Q: The target is a DUF3168 domain-containing protein from Erysipelothrix: MIEPLIVEHLSDKLSVFVGLEHPDKKQDSYVVFEKTGSTRSNHLIGSMFAFQSYANSKFEASVLNQKVIDAILSLEHFNRVVSVKLNSDYDFTDTETKRYRYQAVFLIKHY

The starting binder is a nanobody: EVQLQESGGGLVQAGGSLRLSCAASGRTTDIFTMGWFRQAPGKEREFVAEILGSSGYTYYADSVKGRFTISRDNAKNTVYLQMNSLKPEDTAVYYCAAEHRGKGYKSYWGQGTQVTVSS

Here is the predicted structure of the unmutated complex.
């Protein structure tokens, strides 16, 4: 699975918590992501990921979202990653937690 | 700059075993991942195995899962590929690759080592 590579890469590039689940400890800003679907063809996997950037304001969430986008696009430099495509990004305020949140959706082709 | 040197290739009969080594030198502290690719004549280069620098997480191509094991000796800056239950289909030049975590996201490759599995 490619998620460990993504966590290590984002954690290296960002100064906030990055994980597959919400942090146990209170954070002003953080990133979580989830796989929303995958396909397989020969030796290649197409994985759809949703990255969610949380912050204390809409502006701060949008700034973090842009940092996430830049970091995920740079995954193309890894030999295990074939291509990275931003599908969409948008304001996605979390109505359950009432926290400001941006979402970026990526298609990543990888081994 | 990182330099990679593979060793351990050779001729082996089907069902046999080989251990490849990849020694890294130079700026090795910035290595993010190390892994193995292979290329048979007339075929595209194929991913084999990878080990992450921080977590030590390992990942394998389906074609080698359960037969090959990647490991690392940090004291020697060396990554190993233990290849068991070898098949003629494993015949290829095996390349060590490293991904650098510094600016520029550089990839480094060794010269390759030939593995030939006879039936």
């Amino acid at each position: 699975m490619i998620e460990p590579l993504i966590v290590e890469h984002l954690s290296d590039k960002l100064s906030v918590f990055v994980g597959l689940e919400h942090p146990d400890k209170k954070q002003d800003s953080y990133v979580v992501f989830e796989k929303t679907g995958s396909t397989r063809s020969n030796h290649l996997i197409g994985s759809m990921f949703a990255f969610q950037s949380y912050a204390n304001s809409k502006f701060e969430a949008s700034v973090l979202n842009q940092k996430v986008i830049d970091a995920i696009l740079s995954l193309e430099h890894f030999n295990r990653v074939v291509s990275v495509k931003l599908n969409s990004d948008y304001d996605f305020t979390d109505t359950e937690t009432k926290r400001y949140r941006y979402q970026a959706v990526f298609l990543i082709k990888h081994y | 700059e990182v330099q990679l040197q593979e060793s351990g290739g050779g001729l082996v009969q089907a069902g046999g075993s080989l251990r490849l080594s990849c020694a890294a030198s130079g700026r090795t502290t910035d290595i993010f991942t190390m892994g193995w690719f292979r290329q048979a004549p007339g075929k595209e280069r194929e991913f084999v195995a990878e080990i992450l620098g921080s977590s030590g997480y390992t990942y394998y191509a389906d074609s080698v899962k359960g037969r090959f094991t990647i490991s690392r000796d940090n004291a020697k800056n060396t990554v190993y590929l233990q290849m068991n239950s070898l098949k003629p289909e494993d015949t290829a030049v095996y390349y060590c690759a490293a991904e650098h975590r510094g600016k520029g996201y550089k990839s480094y490759w060794g010269q390759g080592t030939q593995v030939t599995v006879s039936s």

Where do they meet?

A: The structures and binding outcomes here all come from computation, not measurement. Numbering is sequential along each chain, without an antibody scheme.

The binder's CDR1 and CDR2 loops cover a target helix carrying Pro4, Leu5, Glu8 and His9. CDR3 reaches target Asp12, Lys13 and the stretch from Ser74 to Asn79, while the framework meets target Arg40, Asn79, Arg80 and Tyr111. Each design makes swaps in the best binder so far, the parent.

Q: In CDR2, Ser54 grazes target Glu8, Ser55 hydrogen-bonds to it and Tyr57 rests on Pro4; CDR3's Arg101 pairs with target Asp12. Does Ser54Asp/Ser55His/Tyr57His/Arg101Pro outperform the parent?

A: No, it is predicted to underperform badly, with no reliable pose. Proline cannot keep the salt bridge, and aspartate may repel Glu8, but no single swap can be blamed.

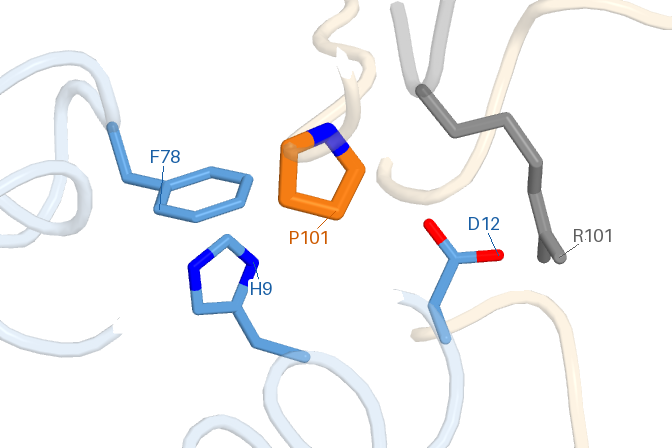
Arg101Pro overlaid on the parent's pose, with the old side chain gray, the new orange, and target His9, Asp12 and Phe78 blue. Only one of the repeated predictions is pictured each time, with dashes for its possible hydrogen bonds; the discussion ignores those that don't recur across predictions.

Q: Gly104 in CDR3 has no steady target contact. Does Gly104Asn give the target a stronger partner?

A: No, an equivalent one by prediction, so the parent stays. Asparagine finds no lasting contact either.

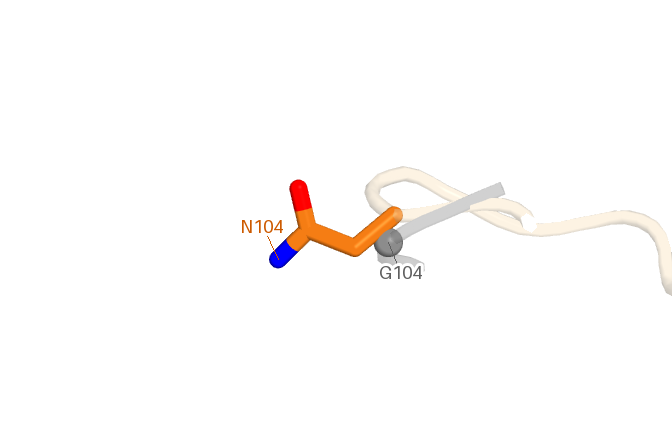
Gly104Asn, with no target residue close enough to draw.

Q: Leu52 in CDR2 lies against target Pro4, Leu5 and Glu8, and Tyr57 against Pro4. In CDR3, Tyr105 meets target Lys13, Ser74 and His77, while Ser107 skims His77 and Asn79. Would Leu52Ala/Tyr57Thr/Tyr105Glu/Ser107Arg compromise the hold?

A: Yes, severely in the prediction, and no dependable pose emerges. Trimming several large, nonpolar surfaces at once probably removes too much packing.

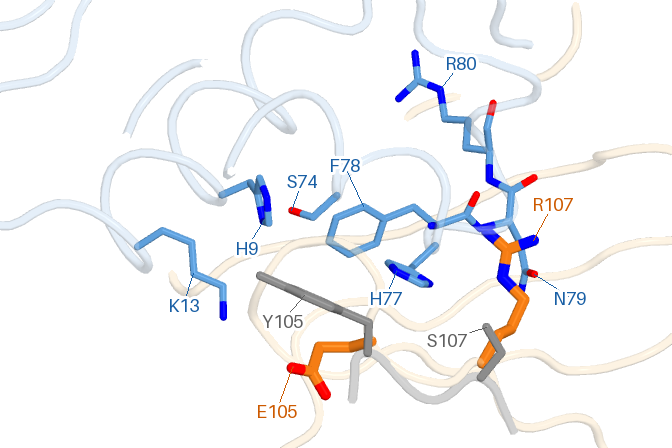
Tyr105Glu/Ser107Arg overlaid on the parent's pose, with target His9, Lys13, Ser74 and His77 to Arg80.

Q: Glu99 in CDR3 touches target Phe78 and Asn79, hydrogen-bonding to the latter's backbone and side chain. Any binding penalty from Glu99Asn?

A: None; it's a predicted bonus, and this becomes the parent. Asparagine keeps the Phe78 contact and backbone bond, and framework Phe37 gains target Tyr111. A shorter polar side chain may let the binder sit closer.

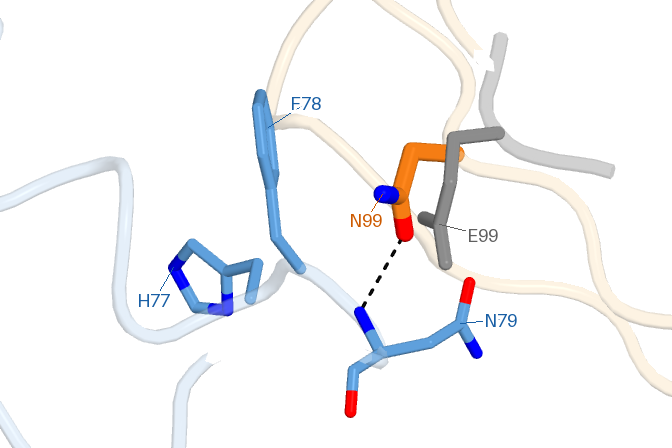
Glu99Asn beside target His77, Phe78 and Asn79.

Q: Gly53 in CDR2 just brushes target Glu8. Does Gly53Trp tend to improve or spoil binding?

A: It improves predicted binding and is carried forward. The contacts don't explain why: tryptophan makes no steady target contact, and binder Ser55 loses its backbone bond to Glu8.

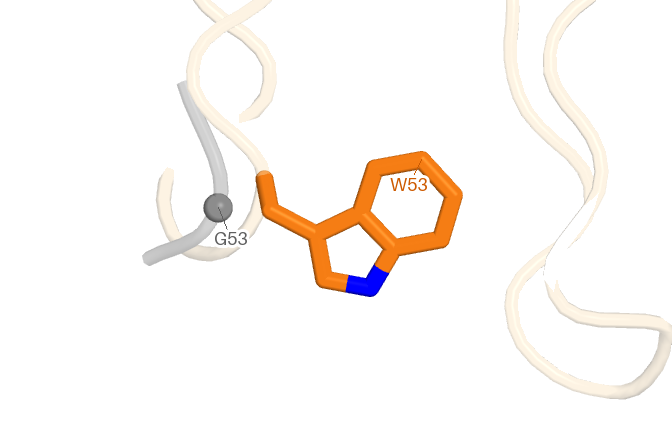
Gly53Trp, with no target residue in drawing range.

Q: Gly104 now grazes target His77. Does Gly104Asn outperform this parent?

A: No, computed performance is on par, and the swap is dropped. Asparagine likewise only grazes His77.

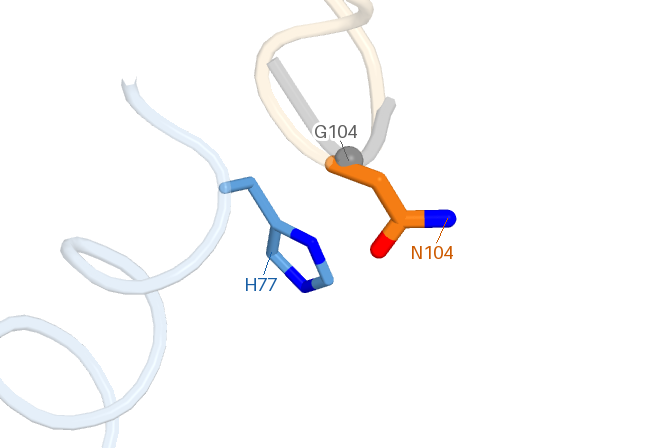
Gly104Asn beside target His77.

Q: CDR2's Tyr59 lies on target Met1 and Arg80. In CDR3, Ala97 skims target Asn79, Asn99 bonds to His77 and Asn79 while touching Phe78, and Tyr105 now covers His9, Lys13 and Phe78. Does Tyr59Trp/Ala97Gly/Asn99Leu/Tyr105Asp make a stronger partner?

A: No, a far weaker one is predicted. Trp59 adds contact with target Leu5 and a bond to Met1, and Asp105 forms a salt bridge with target Lys13. But Leu99 makes no hydrogen bonds, the ring at 105 is gone, and Leu52 leaves target Pro4 and Leu5. Those losses probably outweigh the gains.

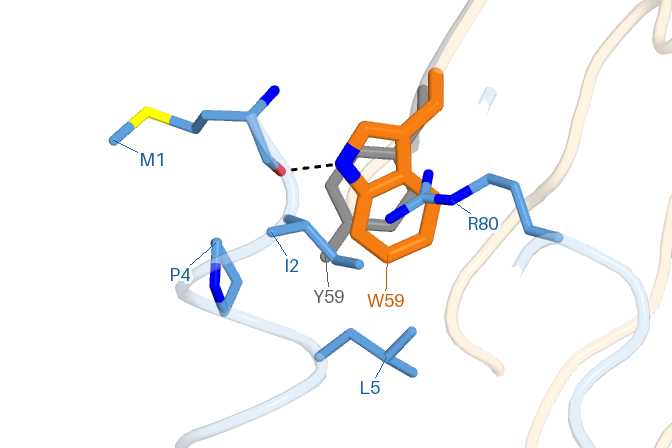
Tyr59Trp with target Met1, Ile2, Pro4, Leu5 and Arg80.

Q: Lys103 in CDR3 has no lasting target contact. Would Lys103Ser compromise the hold?

A: Unlikely; the modelled hold stays about the same, and the parent stands. Serine doesn't engage the target either.

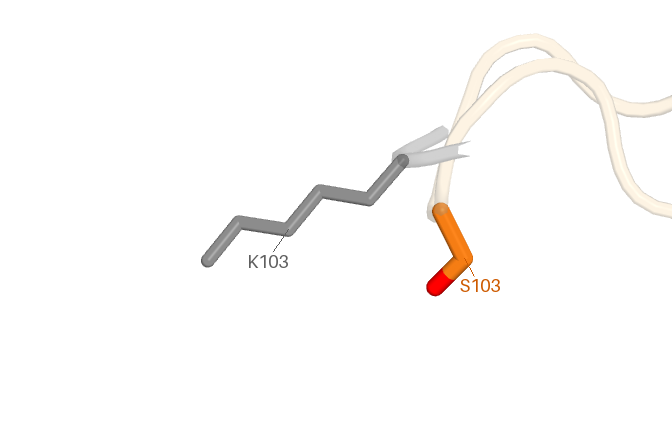
Lys103Ser, with no target residue near enough to show.

Q: CDR1's Phe32 nestles among target Leu5, Glu8, His9 and Phe78. Binder Leu52 sits on the same helix, Ala97 skims target Asn79, and Asn99 bonds to it. Any penalty from Phe32Tyr/Leu52Val/Ala97Phe/Asn99Val?

A: Yes, a large predicted penalty. Phe97 gains packing against target Asn79, but Tyr32 loses Leu5, Val52 hardly reaches the helix and Val99 lacks the hydrogen bonds. Both patches seem to suffer, though the swaps' shares are unclear.

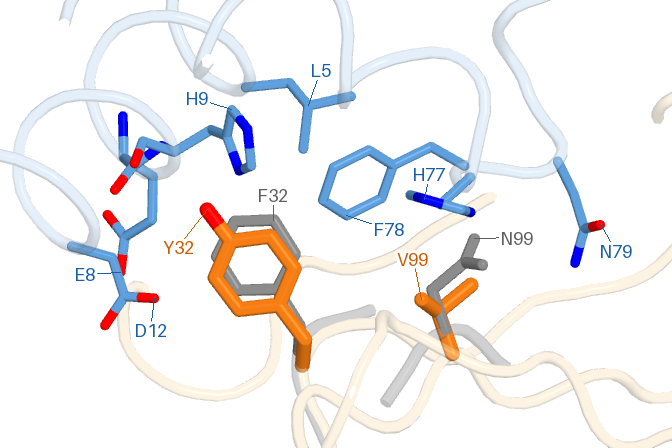
Phe32Tyr/Asn99Val with target Leu5, Glu8, His9, Phe78 and Asn79.

Q: Leu52 presses on target Pro4, Leu5 and Glu8. Does Leu52Ile improve or spoil binding?

A: It is expected to spoil it. Isoleucine touches the same residues, and binder Ser54 even gains a bond to Glu8, so the contacts don't account for the loss. Branching nearer the backbone may fit less comfortably.

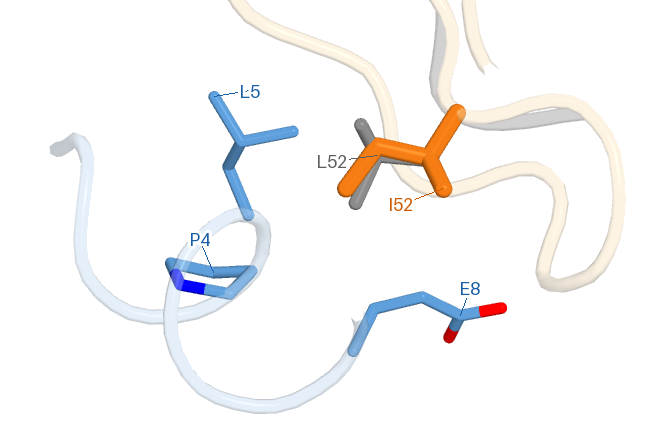
Leu52Ile against target Pro4, Leu5 and Glu8.

Q: Phe32 and Tyr105 both span the target's first helix and Phe78. Ser55 bonds to target Glu8, and Ser107 now to target His77 and Asn79. Does Phe32Asn/Ser55Lys/Tyr105Met/Ser107Gln outperform the parent?

A: No, it falls far short in the prediction, without a trustworthy pose. Losing both aromatic rings is a plausible cause, though the serine swaps could contribute.

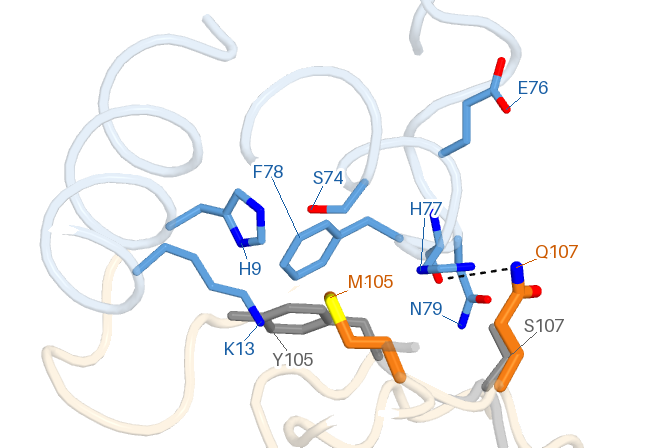
Tyr105Met/Ser107Gln with target His9, Lys13, Ser74 and Glu76 to Asn79.

Q: Would Phe32Leu alone, replacing the ring among target Leu5, Glu8, His9 and Phe78, compromise the hold?

A: Yes, the computed hold weakens. Leucine keeps only Phe78, and binder Ser55 loses its bond to Glu8. Being hydrophobic is apparently not enough; spanning this site seems to take the broader ring.

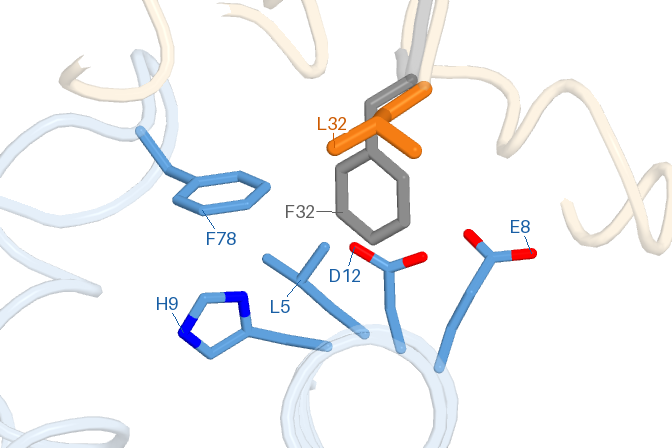
Phe32Leu with target Leu5, Glu8, His9, Asp12 and Phe78.

Q: Any penalty from Leu52Val alone, where leucine meets target Pro4, Leu5 and Glu8?

A: Yes, a large one is predicted, and the pose becomes uncertain. Valine branches early like isoleucine and is also shorter, so it probably combines an awkward shape with too little reach.

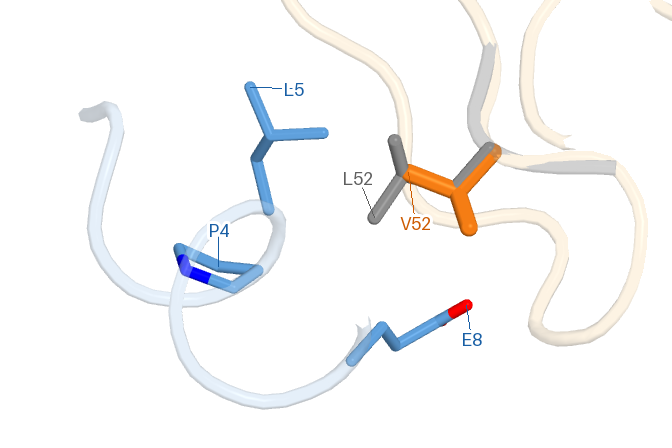
Leu52Val overlaid on the parent's pose, with target Pro4, Leu5 and Glu8.

Q: Ser54 lightly touches target Glu8. Does Ser54Lys improve or spoil binding?

A: Neither, by prediction, so serine stays. Lysine also just brushes Glu8, forming no salt bridge despite the opposite charge.

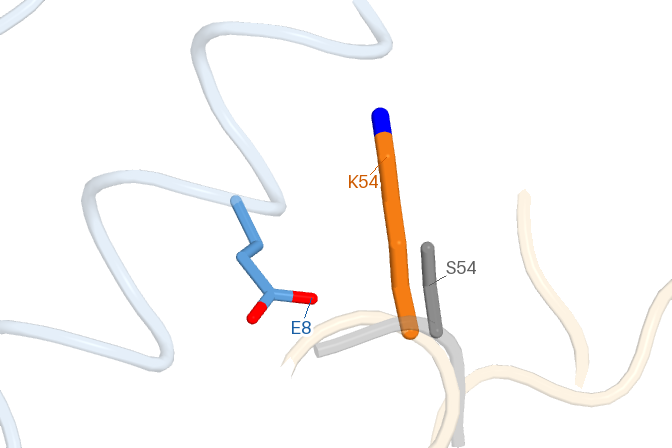
Ser54Lys beside target Glu8.

Q: Does Gly104Asp, at the glycine grazing target His77, outperform the parent?

A: No, modelled performance is on par, and glycine stays. The aspartate's backbone hydrogen-bonds to His77, apparently with little net benefit.

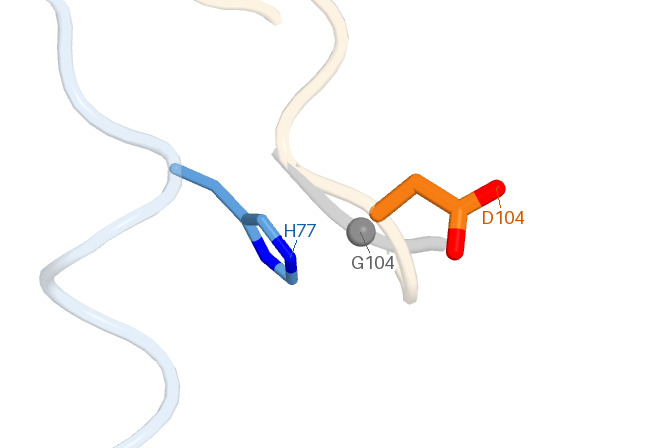
Gly104Asp beside target His77.

Q: Does Gly104Arg, at that same spot by target His77, make a stronger partner?

A: No, a weaker one is predicted. Arginine finds no steady contact, and binder Asn99 loses its bond to the side chain of target Asn79. Since asparagine and aspartate are tolerated, arginine's length or positive charge may disturb the loop.

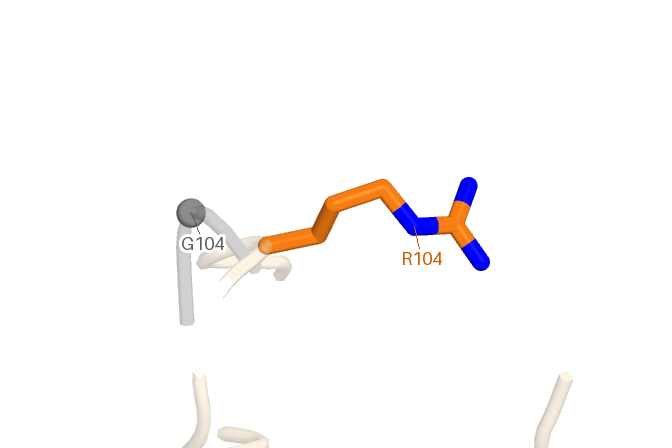
Gly104Arg, with no target residue close enough to draw.

Q: His100 in CDR3 makes no persistent target contact. Would His100Leu compromise the hold?

A: Unlikely; the predicted hold is much the same, and the parent is kept. Leucine also stays out of the interface.

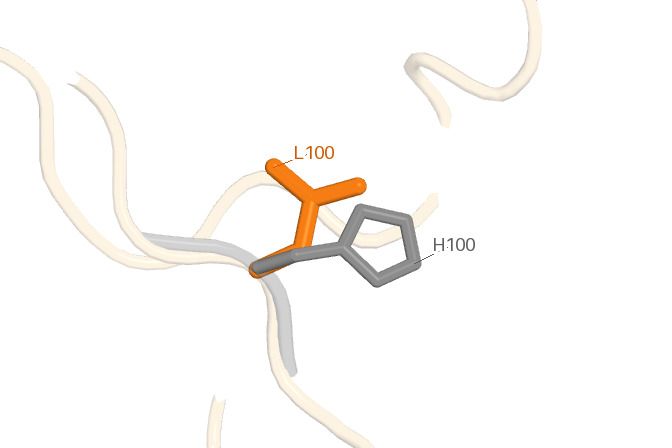
His100Leu, with no target residue in drawing range.

Q: Ser54, Ala97 and Gly104 skim target Glu8, Asn79 and His77 respectively, while Asn99 bonds to target His77 and Asn79. Any penalty from Ser54Arg/Ala97Tyr/Asn99Asp/Gly104Asn?

A: None; it's a computed bonus, and this becomes the parent. Arg54 forms a salt bridge with target Asp12, and Tyr97 leans on target Asn79. Asp99 fits against target Phe78 and Asn79, bonding to the latter's backbone and side chain. Asn104 has no steady contact, but Tyr105 gains bonds to target Lys13 and Ser74. Added charge pairing and packing may both help, though no swap can be credited alone.

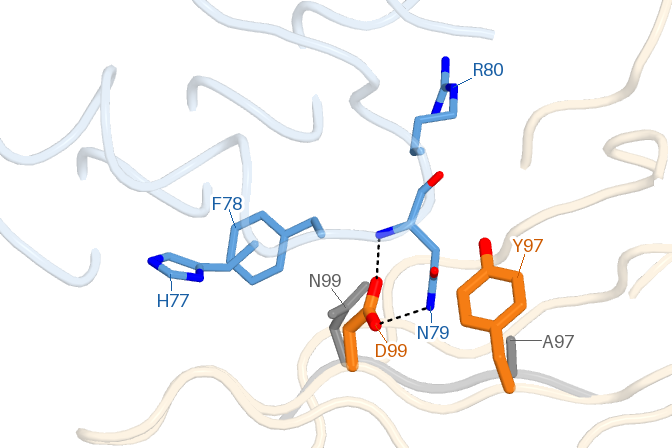
Asn99Asp/Ala97Tyr with target His77, Phe78, Asn79 and Arg80.

Q: With Asp99 against target Phe78 and bonded to Asn79, does Asp99Ile improve or spoil binding?

A: It spoils predicted binding badly. Isoleucine still touches both residues, but the hydrogen bonds vanish, and Tyr105 loses its bonds to target Lys13 and Ser74 while gaining one to His9. Packing alone apparently cannot satisfy the polar groups of this target loop.

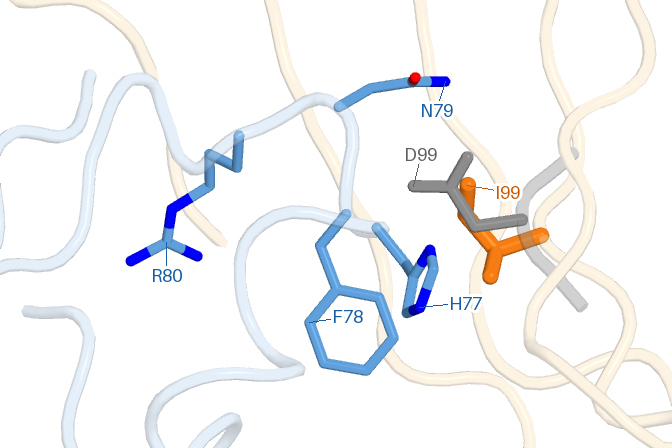
Asp99Ile with target His77, Phe78, Asn79 and Arg80.

Q: Which design comes out best overall?

A: Gly53Trp/Ser54Arg/Ala97Tyr/Glu99Asp/Gly104Asn, relative to the start. It is predicted to bind far better than the starting nanobody, with a confidently modelled interface.

Its sequence is: EVQLQESGGGLVQAGGSLRLSCAASGRTTDIFTMGWFRQAPGKEREFVAEILWRSGYTYYADSVKGRFTISRDNAKNTVYLQMNSLKPEDTAVYYCYADHRGKNYKSYWGQGTQVTVSS

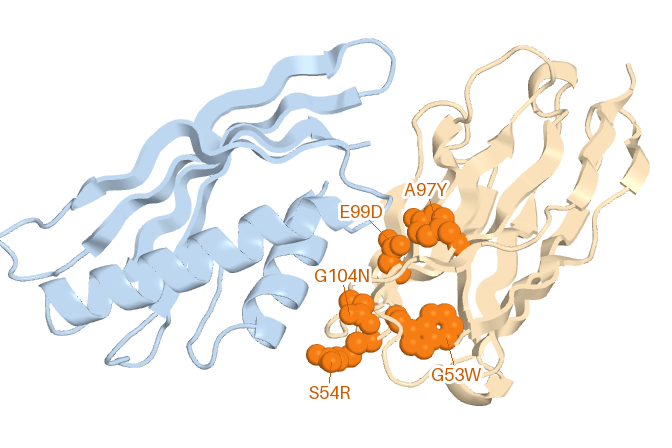
The final complex, with the target pale blue, the binder pale orange and side chains changed from the start as orange spheres.

Q: What does this target want from a binder?

A: The predictions favor closely fitted hydrophobic side chains on the target's first helix: binder Phe32 spanning Leu5, Glu8, His9 and nearby Phe78, and binder Leu52 over Pro4, Leu5 and Glu8. At binder position 99 they favor a short hydrogen-bonding residue, asparagine or aspartate, facing target Asn79.

The best design also keeps Tyr105 by target Lys13 and Ser74, framework aromatics on target Asn79, Arg80 and Tyr111, and salt bridges from Glu50 and Asp62 to target Arg80 and Arg40, though none is tested alone. Arg54 and Tyr97 are favored as part of a group, and Trp53 for reasons the contacts leave open. The swaps tried at binder positions 100 and 103 matter little.

The predictions argue against leucine at binder position 32, isoleucine or valine at 52, arginine at 104, and a purely hydrophobic side chain at 99.